# Fitting a helical minibinder to a mixed-chemistry surface

How can a small helical protein grip a surface where aromatic and aliphatic side chains lie among charges of both signs? Covering nonpolar groups is favorable, but burying a charge without a partner is costly. This is the problem posed by our target, a surface-adhesin protein E-like domain-containing protein from a Nitrospirota bacterium.

Target: MTRLFLMVLLLLSSGPAYAEWVLVDANNSGETVYVDPDTIRGKGDLVKMWALYDFKTIQAVWDTSFLSRESQREYDCREERTRRLELTYFSGNMGSGTVVYSDADEQKWESVQAGSVGDALWKVACDKK

Starting binder, 63 residues: MSKEEFVKEFEKLGDKFLKAMEKLYELILKEGLFANDNDREMFKEAESVFKNRWKKVAEELKQ

All structures and outcomes here are model predictions, untested by experiment. Each mutant is compared with the template, the best design so far, and its substitutions carry forward only if it improves on that template. Target residues are marked as such; all others are the binder's.

## A46->G and F50->M

Q: Should we consider A46->G with F50->M a downgrade from the starting template?

A: No, it is predicted to be a lateral move. On helix 2, G46 loses alanine's packing against target W62 but keeps the backbone hydrogen bond, while methionine replaces phenylalanine against that ring.

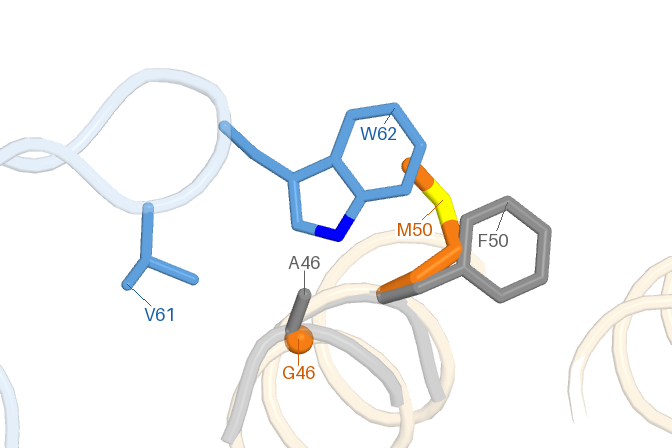
A46->G and F50->M beside target V61 and W62, with old side chains gray, new ones orange and target residues blue. In every panel, a dashed line is a polar contact in that particular model; only those that persist from model to model count as bonds in the text.

## E41->K and M42->N

Q: Does E41->K with M42->N hold the target more firmly?

A: No, less firmly in the model, with no reliable placement. E41 pairs with target R69, and M42 rests against target V61 and F66. Charge repulsion and lost nonpolar contact may both contribute.

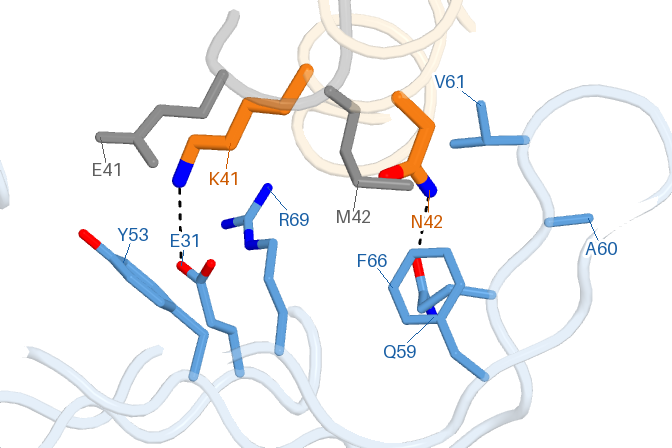
E41->K and M42->N near target V61, F66 and R69.

## M42->E and V49->F

Q: Is binding enhanced by M42->E with V49->F?

A: No, predicted binding is greatly diminished, and the complex is uncertain. Glutamate brings charge to a nonpolar patch, while phenylalanine may crowd the space V49 occupies among target V61, W62 and Y101.

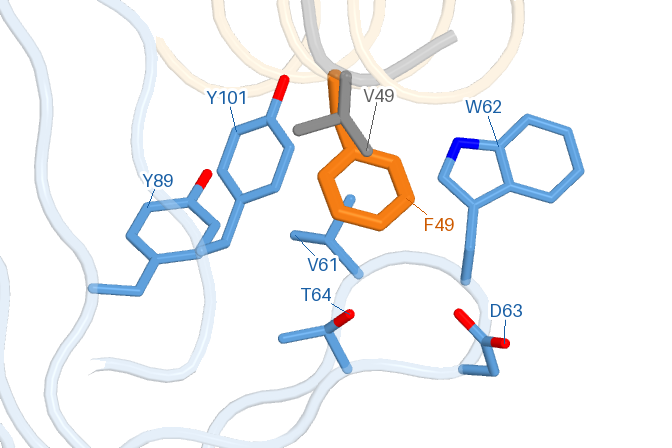
V49->F among target V61, W62 and Y101.

## E45->Y and A46->L

Q: Does E45->Y with A46->L count as a downgrade?

A: Yes, a large predicted downgrade, without a dependable bound structure. E45 lies against target L87, forms a salt bridge with target R69 and hydrogen-bonds to target Y89. Tyrosine cannot supply that charge, and leucine may be too bulky beside target W62.

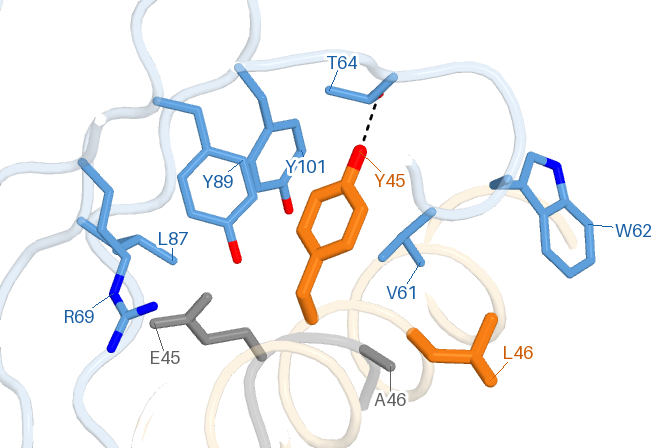
E45->Y and A46->L near target W62, R69, L87 and Y89.

## D37->Y and A46->G

Q: Do you expect D37->Y with A46->G to bind more firmly?

A: Yes, more firmly by prediction, and this mutant becomes the template. D37 hydrogen-bonds to the backbone of target V117 and G118; tyrosine instead lies against them and reaches target Y53. G46 keeps its backbone bond to target W62. Added aromatic packing plausibly helps, though neither substitution is tested alone.

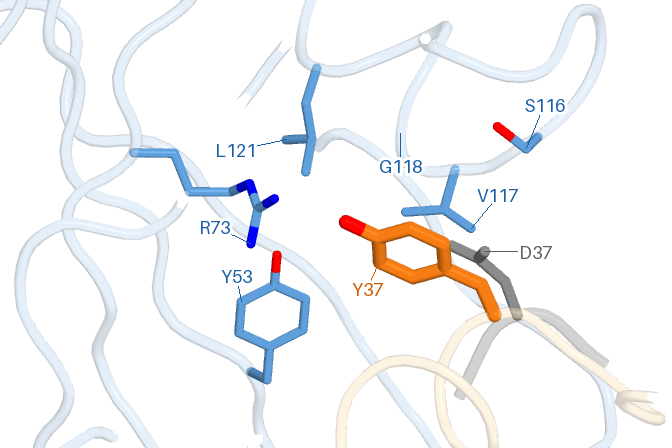
D37->Y beside target Y53, V117 and G118.

## L29->N and E41->M

Q: Do L29->N and E41->M enhance binding?

A: No, modelled binding is essentially unaltered. In this template E41 pairs with target R73, whereas methionine only grazes target R69 and R73. New contacts, including a hydrogen bond from N29 on helix 1 to target Q113, may offset the loss, or the salt bridge may be worth little.

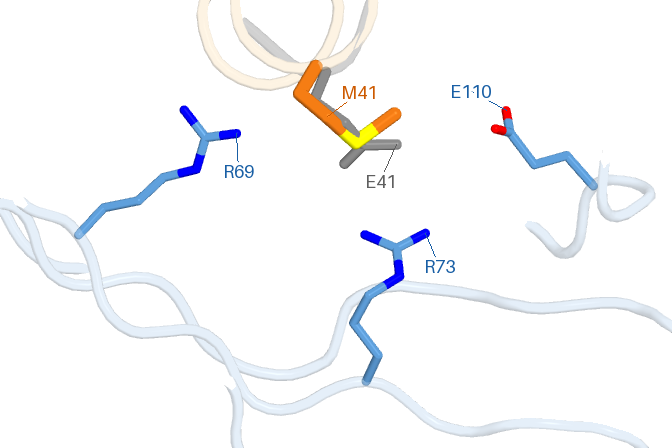
E41->M near target R69, R73 and E110.

## M21->F and S48->K

Q: Is M21->F with S48->K a step down?

A: Yes, a large one in the model, which cannot settle the binder's position. M21 on helix 1 touches target W62, and S48 hydrogen-bonds to target R84 and Q107. A long, positive lysine probably fits poorly beside that arginine, although phenylalanine may also disturb packing.

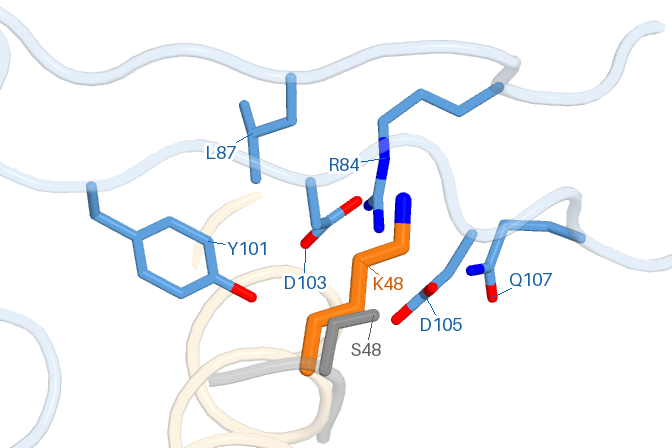
S48->K laid onto the earlier design's pose, near target R84, Y101 and Q107.

## Y37->L and R53->H

Q: Would Y37->L with R53->H leave the target more firmly bound?

A: No, far less firmly by prediction, with no trustworthy arrangement. Leucine lacks the broad ring that covers target V117 and G118. Histidine, short and mostly neutral, is unlikely to preserve R53's salt bridge to target D63 and hydrogen bond to target T64.

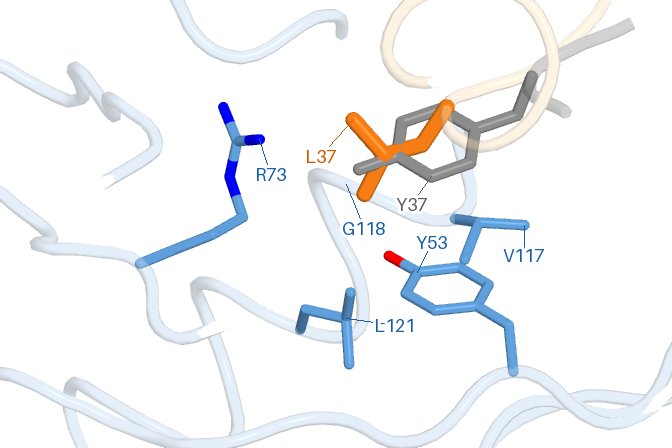
Y37->L beside target Y53, V117 and G118.

## F17->V and K51->F

Q: Is binding improved by F17->V with K51->F?

A: No, computed binding falls sharply. On helix 1, valine loses F17's contact with target W62. On helix 2, phenylalanine merely brushes target D105, with which K51 forms a salt bridge. Either loss could matter.

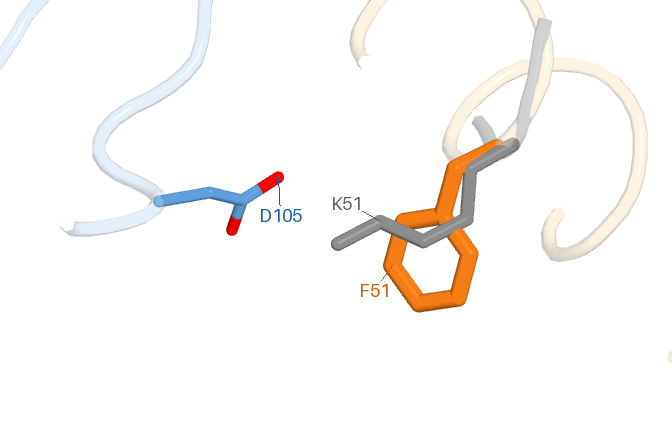
K51->F beside target D105.

## E45->K and F50->E

Q: Should E45->K with F50->E be considered a downgrade?

A: Yes, a severe predicted downgrade, and the binding geometry is unresolved. Lysine would confront target R69 with a like charge, while glutamate would replace a nonpolar neighbor of target W62 with a group that prefers water.

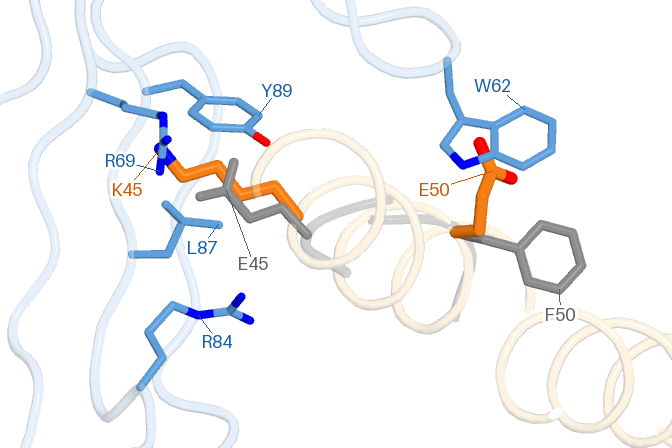
E45->K and F50->E laid onto the earlier design's pose, near target W62 and R69.

## Y25->V and F50->W

Q: Does Y25->V with F50->W give a firmer grip?

A: No, the predicted grip is weaker. W50 still meets target W62, but M21 no longer does, and valine loses Y25's hydrogen bond to target E110. Nearby charges also rearrange, making both attractive and repulsive pairs. The larger ring may displace M21, but the cause is not isolated.

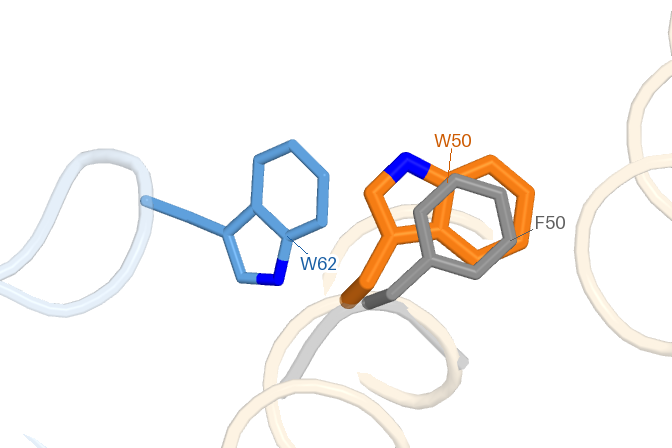
F50->W beside target W62.

## E45->F and K51->Y

Q: Is binding enhanced by E45->F with K51->Y?

A: No, it is greatly diminished in the model, and no convincing complex emerges. Neutral rings cannot reproduce the salt bridges to target R69 and D105, and extra aromatic surface apparently does not compensate.

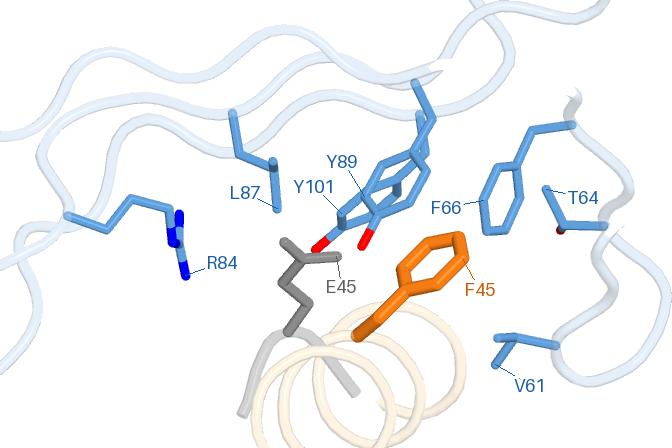
E45->F near target F66, L87 and Y89.

## K44->S and E45->H

Q: Would you call K44->S with E45->H a downgrade?

A: Yes, a large computed downgrade, with the docking left in doubt. K44 only skims target R84 and Q107, so suspicion falls on losing E45. Histidine can hydrogen-bond, but offers target R69 no negative charge.

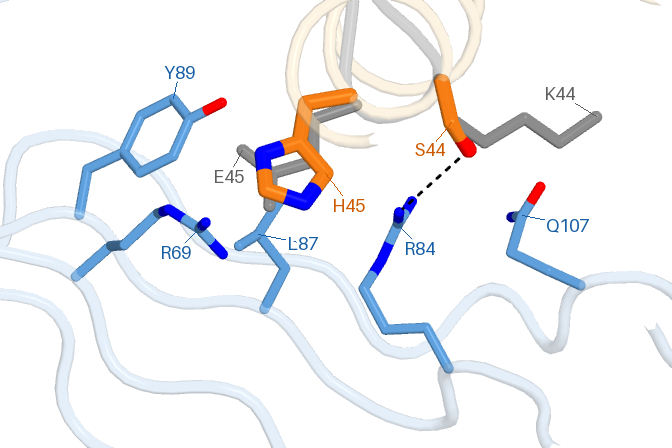
K44->S and E45->H near target R69, R84, Y89 and Q107.

## E41->L and K44->A

Q: Is the target held more firmly after E41->L with K44->A?

A: Yes, more firmly by prediction, and both substitutions join the template. Leucine trades the salt bridge with target R73 for packing against target Y53 and R69. A44 makes no lasting contact, while N38 gains a hydrogen bond to target Q59. Since the earlier M41 mutant brings no gain, leucine's shape may matter, though removing K44 could also help.

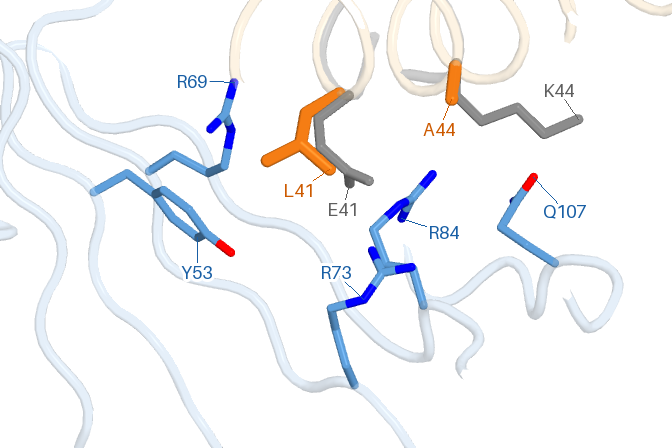
E41->L and K44->A near target Y53, R69, R73 and R84.

## N38->D and L41->I

Q: Do N38->D and L41->I strengthen binding?

A: No, predicted binding is much weaker. N38 hydrogen-bonds to target Q59 and R69; aspartate loses those bonds and sets a negative charge beside target E31. Isoleucine, branching closer to the backbone, loses leucine's packing. Even conservative substitutions can disrupt a modelled interface.

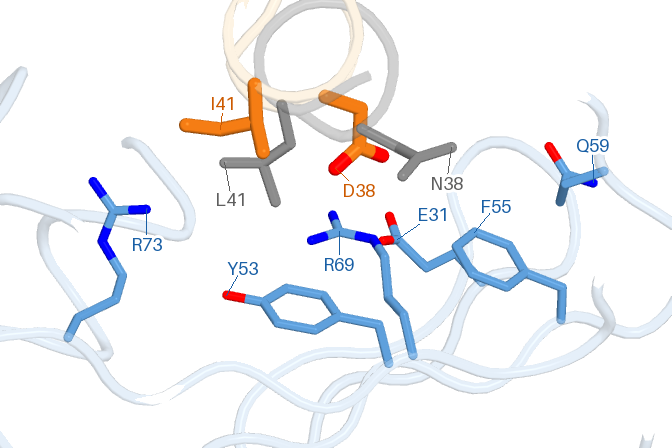
N38->D and L41->I near target E31, Y53, Q59 and R69.

## L29->I and R53->Q

Q: Is L29->I with R53->Q a downgrade from the template?

A: Yes, a predicted downgrade. Position 29 has little target contact to lose, whereas glutamine gives up R53's salt bridge to target D63 and hydrogen bond to target T64. That loss seems the likelier cause.

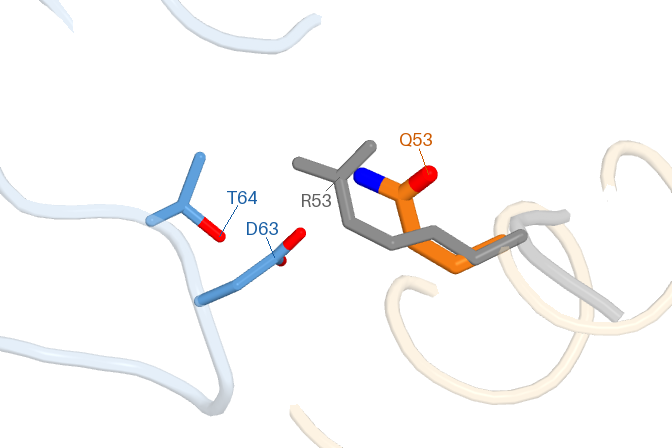
R53->Q beside target D63 and T64.

## L29->N and N38->E

Q: Might L29->N with N38->E bind more firmly?

A: No, less firmly in the model. N29 finds no steady partner. E38 gains a salt bridge to target R69 but sits near target E31 and loses the bond to target Q59, while L41 slips off target R69. As with aspartate, repulsion may contribute.

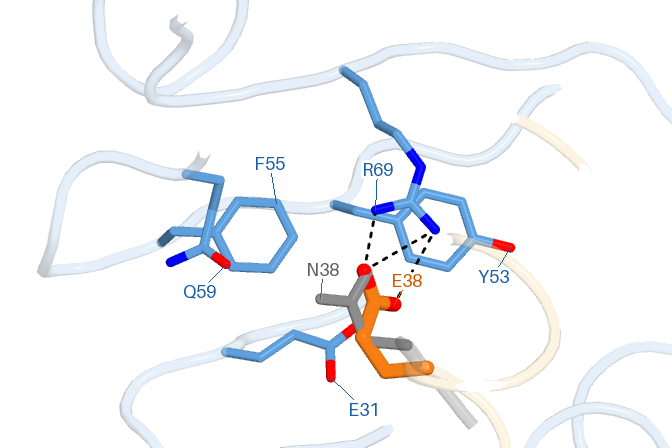
N38->E near target E31, Q59 and R69.

## V49->I and K56->E

Q: Is binding enhanced by V49->I with K56->E?

A: No, computed binding is diminished. Isoleucine keeps valine's contacts and adds target Y89, but M21 loses target W62. Position 56 has no steady contact either way. Extra bulk may shift the fit, though the contacts do not settle the cause.

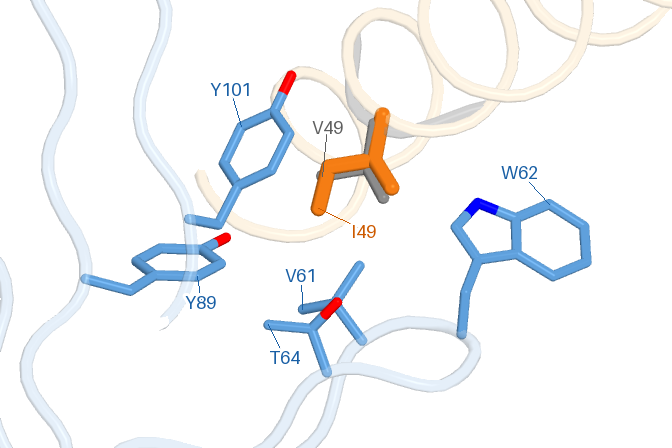
V49->I among target V61, W62, Y89 and Y101.

## R40->G and E45->S

Q: Should we regard R40->G with E45->S as a downgrade?

A: Yes, a large predicted one, with no well-defined binding mode. Glycine removes the side chain that engages target E110 and Q113, and may loosen the helix. Serine lacks the reach and charge that E45 offers target R69 and Y89.

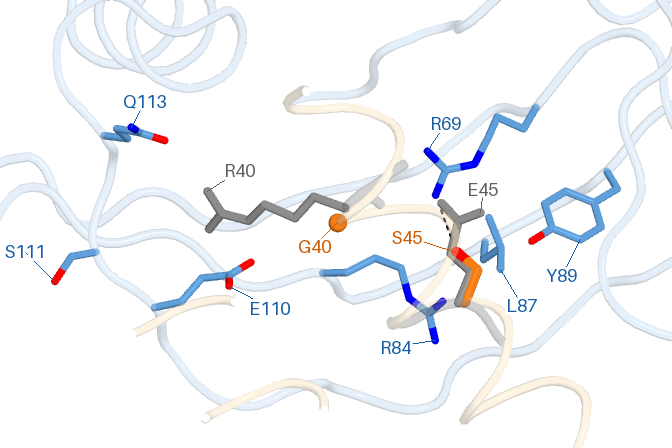
R40->G and E45->S near target R69, Y89, E110 and Q113.

## What this target wants

The best design carries D37->Y, E41->L, K44->A and A46->G. It is predicted to be far better than the start, with a confidently modelled interface.

Final binder: MSKEEFVKEFEKLGDKFLKAMEKLYELILKEGLFANYNDRLMFAEGESVFKNRWKKVAEELKQ

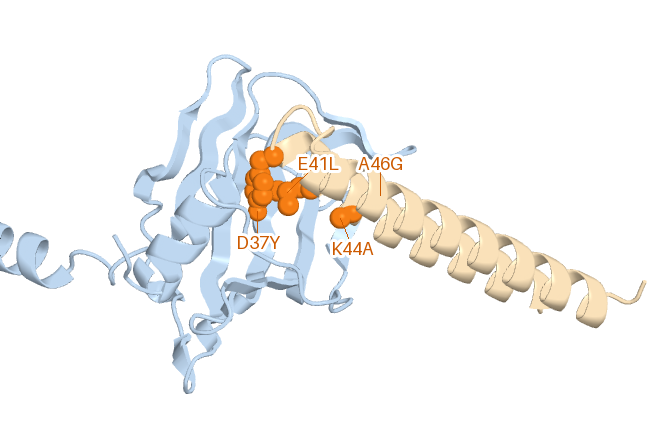
The final complex, with the target pale blue, the binder pale orange and side chains that differ from the start as orange spheres.

Because substitutions come in pairs, each position's preference is an inference. Helix 2 carries most of the interface, and the predictions most consistently favor glutamate at 45, facing target R69 and Y89: every mutant replacing it fares far worse. They also favor an aromatic ring at 37, leucine at 41, nonpolar methionine at 42, compact valine at 49 and small residues at 44 and 46, with F17, M21 and F50 gathered around target W62.

Around this packing, the predictions favor matched polar partners: R40 and Y25 for target E110, K51 for target D105, R53 for target D63, and neutral hydrogen-bonding groups at 38 and 48. They argue against an acid beside target E31, lysine facing the target's arginines, polar replacements for M42 and extra bulk around target W62.